User: A lone phenylalanine sits among the leucines, valines and lysines of the site on this target, an ImmA/IrrE family metallo-endopeptidase from Gammaproteobacteria.

Target sequence: MYKRKLGHKVTPLKTIDIHTKAHKVREVLMVLIEGLNIKKHKLPIIDVYDHLMDNGLMTYEVVEDNILGERLAETFPDKEHIRIQQTVFDGACDGVPFHRFTLAHELGHLFLHKNQAPKSYARGEVKNHQVYEDSEWQADEFASELLIDSRDLTGYETAVDLTAKYGISIRAAETKLRKLKKIRN

Starting minibinder: MARRYRSSFIEMLMDTNGGNVDLEFFEKKIEEKIEELKKGDPNDYLIQFLIPFLENVLELVKEVREEEKQ

Computed backbone of the complex, before any changes:
């Protein structure tokens, strides 16, 4: 099913560049878990949001679903601020994989899209920019690698193994495994 | 009773480990990661963001350790 919405044109990033950034973030977050000798792979995305906000490093707010229209969340990278639909926030708190991915996706905007000054690019404007220049693709690629560090995968995992271990949807796990096979061959 | 509030992240990690957290080891791991990040490009926004994040966690750990000396 194609539900591709083009994002804004941003500075190009290749997959490897996005993954490198996601790895740095994940490594920092996992220091807190691994330094305590705790073996967890599921990123506690809500606790990450709360910690960042409590320490003044970013802010987020939860808004009624109708405030954002069809958008599940919205990030203002230059203000270090994220708005989140109530349904998305509650679902992420409950461990719903789709909503957890949404929050990781918004961190992608926060970390990748600062100083990109959204011009008059509106959704539905000319779709001539490349995937490497698309803000939504970049944020998706960041979120996928943040939640599932492909460096930890052997390629023999099942999609069910990944959903249980990383708290992602079965479809996202299947996509990750398929992409992993392409990269390694 | 109004006491110090710790980051929920630190409290979660300590609770998960049953209160048996080696805070000296944890502090060292955080310091090592901060020093690693400082070797990166200081103009990289990601580095500029991640170092203060870890420094805030480090300060919380140090506060807990000072409490334990009483």
């Amino acid at each position: 099913m194609y539900k591709r919405k083009l994002g804004h044109k941003v500075t190009p990033l290749k997959t490897i560049d996005i993954h490198t950034k996601a790895h740095k973030v994940r490594e920092v977050l996992m220091v807190l878990i691994e330094g305590l000798n705790i073996k967890k792979h599921k990123l506690p995305i809500i606790d990450v949001y709360d910690h960042l906000m409590d320490n003044g490093l970013m802010t987020y707010e939860v808004v009624e679903d109708n405030i954002l229209g069809e958008r599940l969340a919205e990030t203002f990278p230059d203000k270090e601020h994220i708005r989140i639909q109530q349904t998305v926030f509650d679902g992420a708190c409950d461990g719903v994989p789709f909503h957890r991915f949404t929050l990781a996706h918004e961190l992608g905007h926060l970390f990748l899209h600062k100083n990109q000054a959204p011009k008059s690019y509106a959704r539905g404007e000319v779709k001539n920019h490349q995937v490497y220049e698309d803000s939504e693709w970049q944020a998706d690629e960041f979120a996928s690698e943040l939640l599932i560090d492909s460096r930890d995968l052997t390629g023999y995992e099942t999609a069910v193994d990944l959903t249980a271990k990383y708290g992602i949807s079965i479809r996202a796990a299947e996509t990750k495994l398929r992409k992993l096979k392409k990269i390694r061959n | 009773m109004a006491r110090r509030y710790r980051s929920s992240f630190i409290e979660m990690l300590m609770d998960t480990n049953g209160g048996n957290v080696d805070l000296e080891f944890f502090e060292k791991k955080i310091e090592e990661k901060i020093e690693e990040l400082k070797k990166g490009d200081p103009n990289d926004y990601l580095i500029q963001f991640l170092i203060p994040f870890l420094e805030n966690v480090l300060e919380l750990v140090k506060e807990v350790r000072e409490e334990e000396k009483q």

How do the two meet?

Model: The binder's helices lie against a mostly helical surface that includes that phenylalanine, the target's F111. All structures and effects here come from prediction, so real binding may differ. Each mutant is compared with the template, the best design so far.

User: In binder helix 3, L46 rests against the target's K21, K24, V25 and F111. What does L46V do?

Model: The predicted effect is positive, and this mutant becomes the template. Valine gives up target V25 but keeps the rest, while binder N56 and V57 lose contacts. A shorter side chain may sit more comfortably here, though the contacts don't explain the gain.

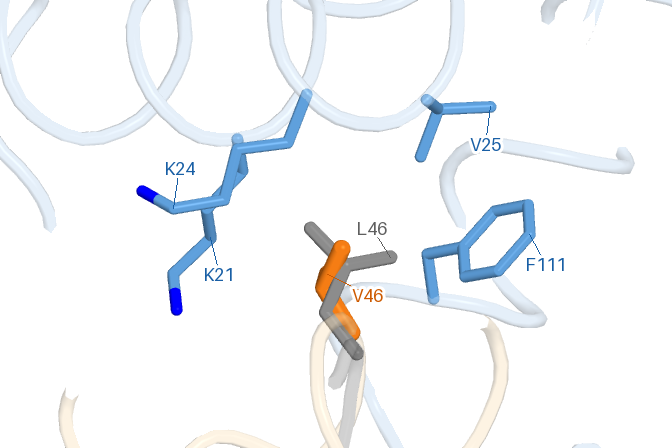
L46V near target K21, K24, V25 and F111, with the old side chain gray, the new one orange and target residues blue. Here and below, any dashes link polar atoms that lie close in one sampled model; the description keeps to bonds found in a majority of the models.

User: K29, in binder helix 2, has no lasting contact with the target. What about K29R?

Model: It ranks about the same, so the template stays. Arginine forms a salt bridge with target E34, but binder N17 and F26 lose contacts with target I38 and L36, which may offset it.

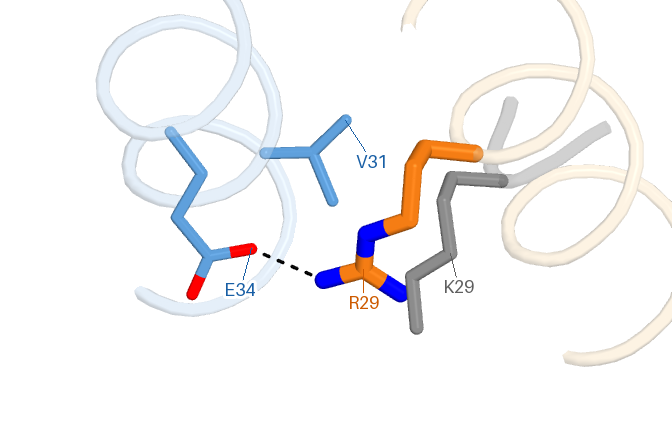
K29R with target V31 and E34.

User: M12, in binder helix 1, only grazes target H51. How does M12V fare?

Model: The modelled interaction gets stronger, and the mutation is carried forward. Valine brushes target L36 and I38. Binder F9 gains contact with L36, while binder N17 leaves I38. The smaller residue may let helix 1 settle against this nonpolar patch.

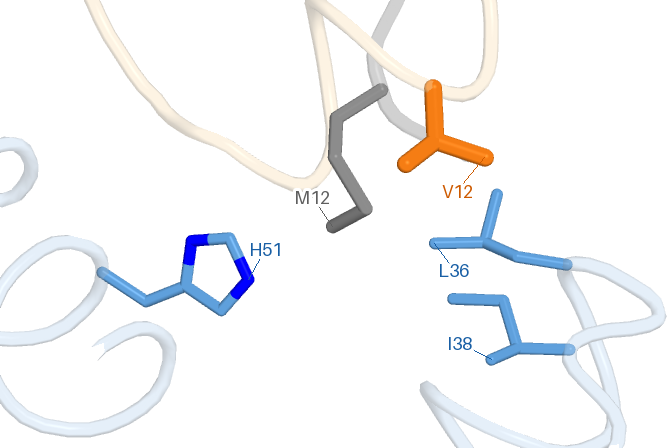
M12V with target L36, I38 and H51.

User: L37, in binder helix 2, lightly touches target V28. And L37P?

Model: By the model it is far less likely to bind, and it is dropped. No reliable placement on the target emerges. Proline lacks the backbone hydrogen that helical bonding needs, so a distorted helix is a likelier cause than the loss of so light a contact.

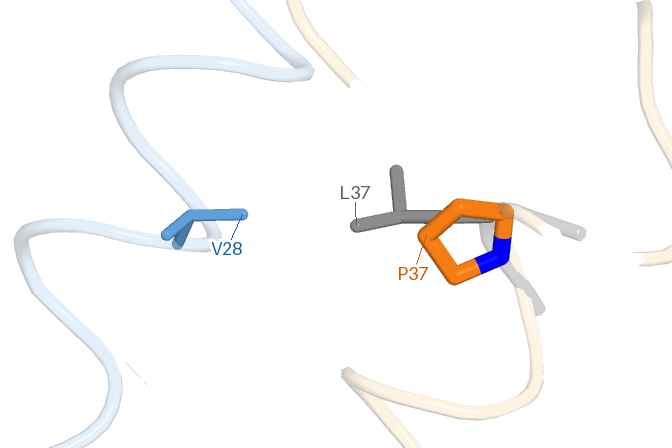
L37P with target V28.

User: Binder K33, also in helix 2, pairs with target E27 and lies across V28 and V31. What happens with K33Y?

Model: It is expected to reduce affinity, so lysine stays. Tyrosine keeps only V31, and the binder shifts, trading several nonpolar contacts for others. Lysine probably suits this spot because its carbon chain covers the valines while its charged tip reaches the glutamate.

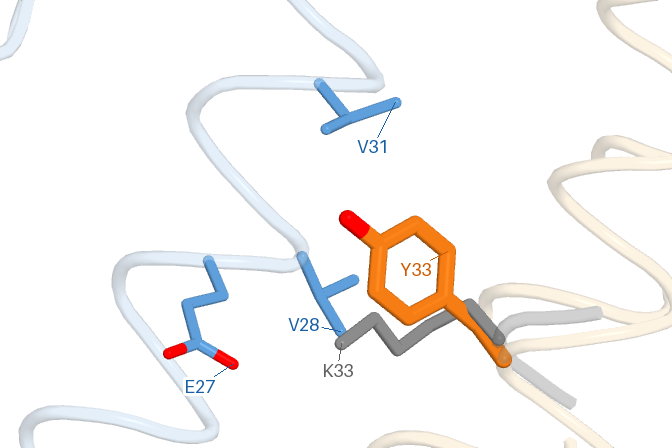
K33Y with target E27, V28 and V31.

User: F49, in binder helix 3, sits against target L52, L57, L110 and F111. What does F49L bring?

Model: This mutant ranks better and is the new template. Leucine holds just L57 and F111, and binder Y45 loses F111. However, binder L50 now reaches F111, and binder N56 meets target N55 and hydrogen-bonds to its backbone. Removing the rigid ring may let helix 3 seat better.

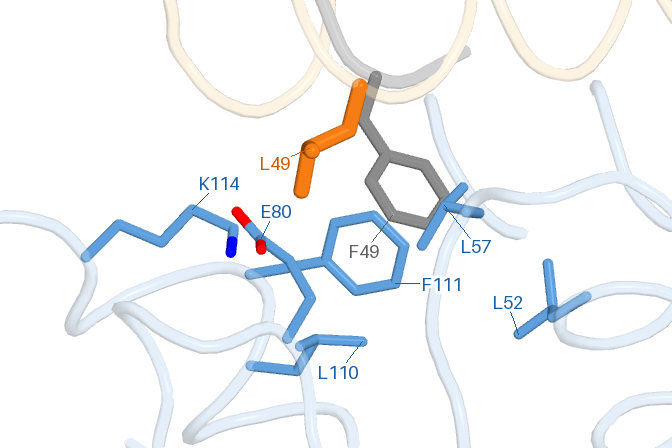
F49L with target L52, L57, E80, L110, F111 and K114.

User: Further along that helix, L60 skims target N55. Does L60T matter?

Model: The predicted effect is neutral, and the template is unchanged. Threonine skims N55 too, suggesting that this position contributes little.

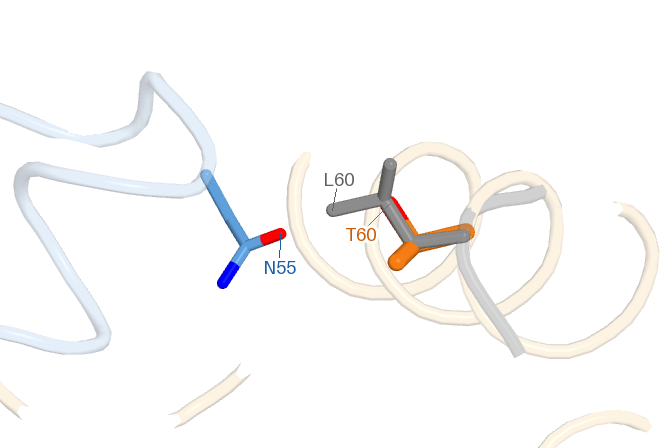
L60T with target N55.

User: Binder F53, in helix 3, nestles among target V28, L32, L52, N55 and L57. What about F53H?

Model: The modelled interaction gets much weaker, so phenylalanine is kept. Histidine hydrogen-bonds to target H51 and still touches N55 and L57, but leaves V28, L32 and L52. The binder shifts, and its D44 loses a salt bridge to target K24. A smaller, polar ring is probably a poor filling for this greasy pocket.

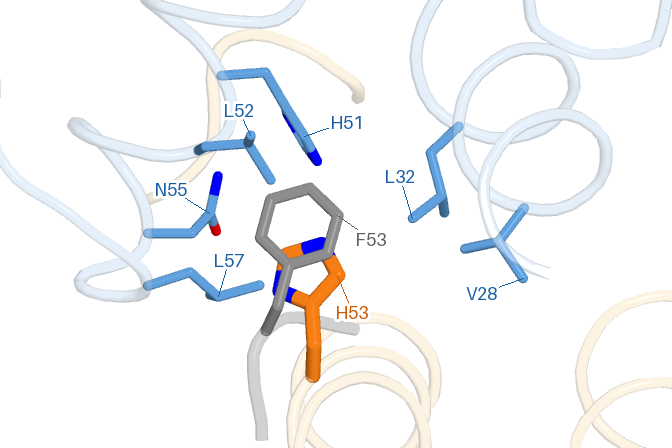
F53H with target V28, L32, H51, L52, N55 and L57.

User: Y5, in binder helix 1, makes no consistent contact. How does Y5N do?

Model: It ranks level with the template and is not adopted. Asparagine also stays clear of the target, so the interface probably goes undisturbed.

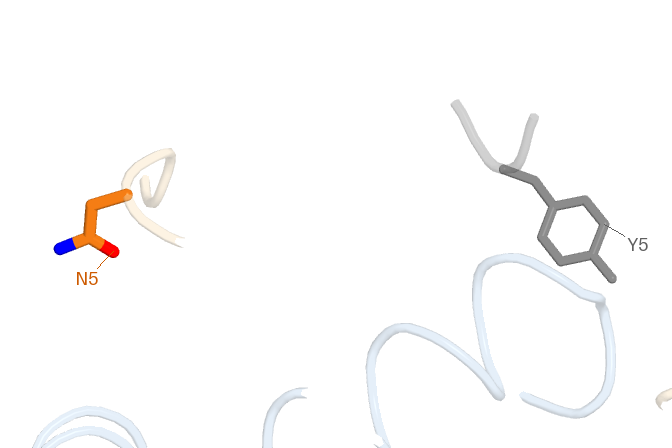
Y5N, with the old binder laid onto the new pose and no target residue near enough to draw.

User: Binder L49 touches target L57 and F111. What does L49M change?

Model: Expected affinity is about the same, and leucine remains. Methionine keeps both partners and adds target L110 and K114, while binder L13 gains target G35. Either flexible nonpolar side chain seems to serve, and extra reach brings no evident benefit.

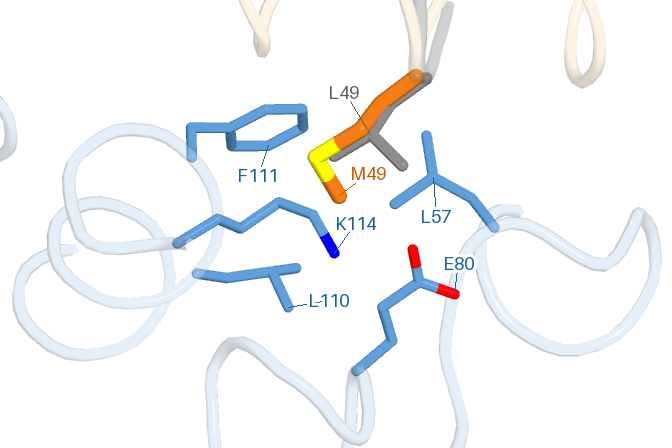
L49M with target L57, E80, L110, F111 and K114.

User: Next door, binder L50 contacts target K24, V25, V28 and F111. And L50N?

Model: The predicted effect is strongly negative, and the mutation is discarded. The model cannot place the binder with confidence. Asparagine would put a polar amide among largely nonpolar neighbours, probably with its hydrogen bonds unsatisfied.

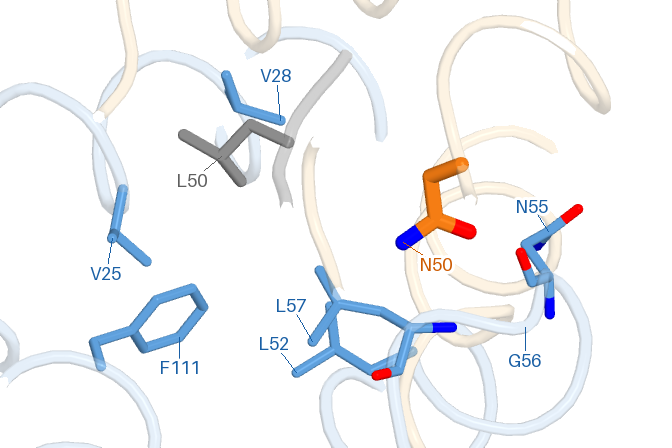
L50N laid onto the earlier design's pose, with target V25, V28, L52, N55, G56, L57 and F111.

User: D44, in the binder loop before helix 3, forms salt bridges with target K21 and K24. What does D44N do?

Model: This mutant ranks far worse, so aspartate stays. Its position on the target becomes too uncertain to read contacts from. Asparagine is nearly the same size but neutral, which points to the negative charge as what matters beside these lysines.

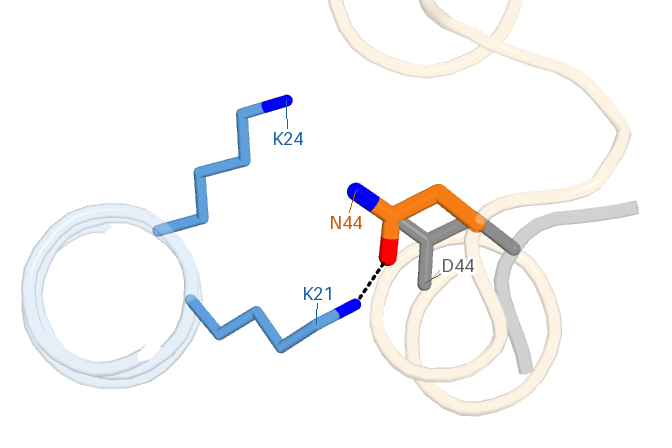
D44N with target K21 and K24.

User: In the current template, binder K29 just brushes target V31. What about K29Q?

Model: By the model it is about as likely to bind, and the template stands. Glutamine brushes V31 as well. With lysine, arginine and glutamine faring alike, charge seems unimportant here.

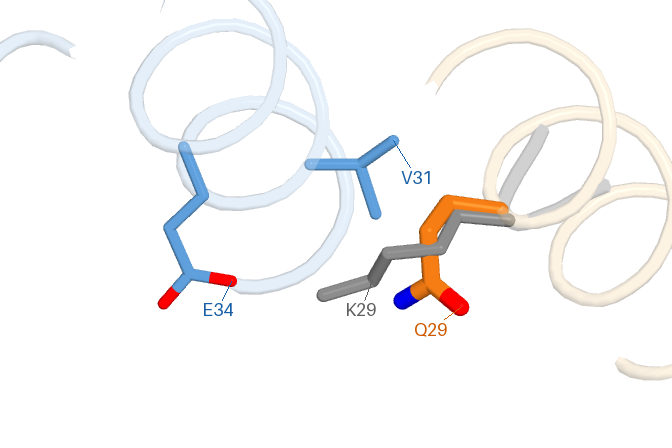
K29Q with target V31 and E34.

User: Back at binder L49, against target L57 and F111, how does L49E fare?

Model: The modelled interaction weakens, and leucine is retained. Glutamate makes a salt bridge with target K114, but lies near the like-charged target E80 and gives up both nonpolar partners. Binder D44 and V46 also lose target K24. Repulsion and lost packing probably outweigh the new ion pair.

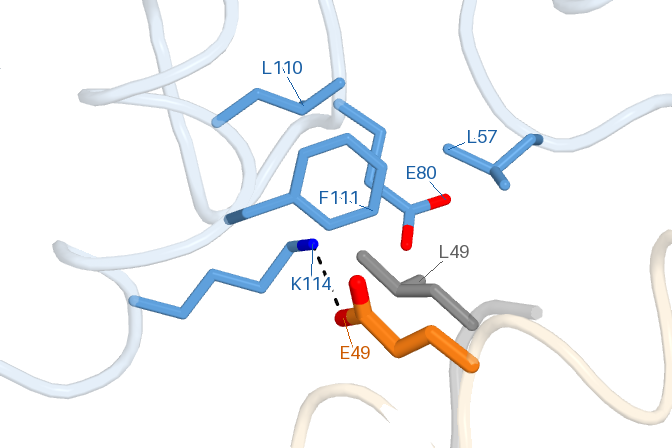
L49E with target L57, E80, L110, F111 and K114.

User: Binder Y5 has no steady partner on the target. What happens with Y5W?

Model: The ranking hardly moves, so tyrosine stays. Tryptophan grazes target D54, apparently too lightly to matter.

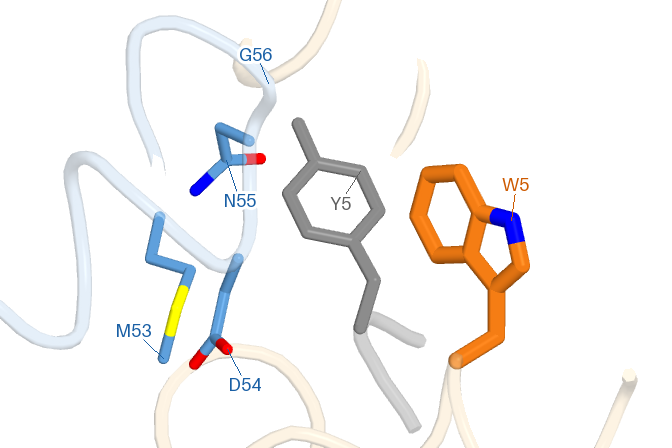
Y5W with target M53, D54, N55 and G56.

User: And Y5M, at that same non-contacting position?

Model: No real change in affinity is predicted, and the template holds. Methionine finds no lasting contact, and binder N56 loses its packing against target N55 without evident cost. Every residue tried at position 5 fares similarly, as fits a spot outside the interface.

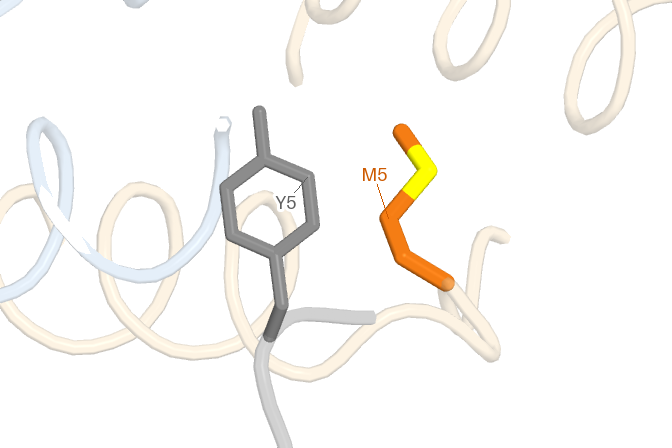
Y5M, with the old binder laid onto the new pose and no target residue within drawing range.

User: Which design is best overall?

Model: The one carrying M12V/L46V/F49L. It ranks far better than the start, and its interface is predicted with confidence.

Final sequence: MARRYRSSFIEVLMDTNGGNVDLEFFEKKIEEKIEELKKGDPNDYVIQLLIPFLENVLELVKEVREEEKQ

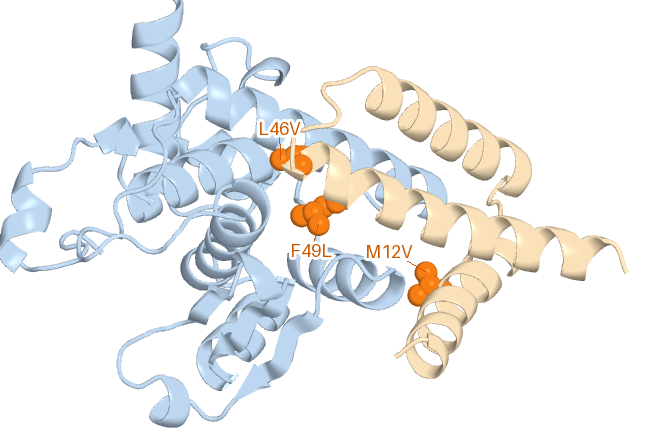
The whole final complex, with the target pale blue, the binder pale orange and side chains that differ from the start as orange spheres.

User: What does this target want from a binder?

Model: The predictions favor a nonpolar face on binder helix 3, flanked by matched charges. At its centre, binder F53 fills the pocket around target V28, L32, L52 and L57, and binder L50 covers target V25, V28 and F111. Beside them, moderate size is favored: valine at binder position 46, and leucine or methionine at 49.

At the edges, the predictions favor an acidic residue at binder position 44 for target K21 and K24, and lysine at 33 for target E27. Valine is preferred to methionine at binder position 12. Binder F26, against target V31, L32, G35 and L36, and binder N56, bonded to target N55, also contribute contacts, though neither is tested by mutation. Binder positions 5, 29 and 60 tolerate the substitutions tried.

The predictions disfavor polar residues at binder positions 50 and 53, an acid at 49 near target E80, removing the charge at 33 or 44, and proline within helix 2.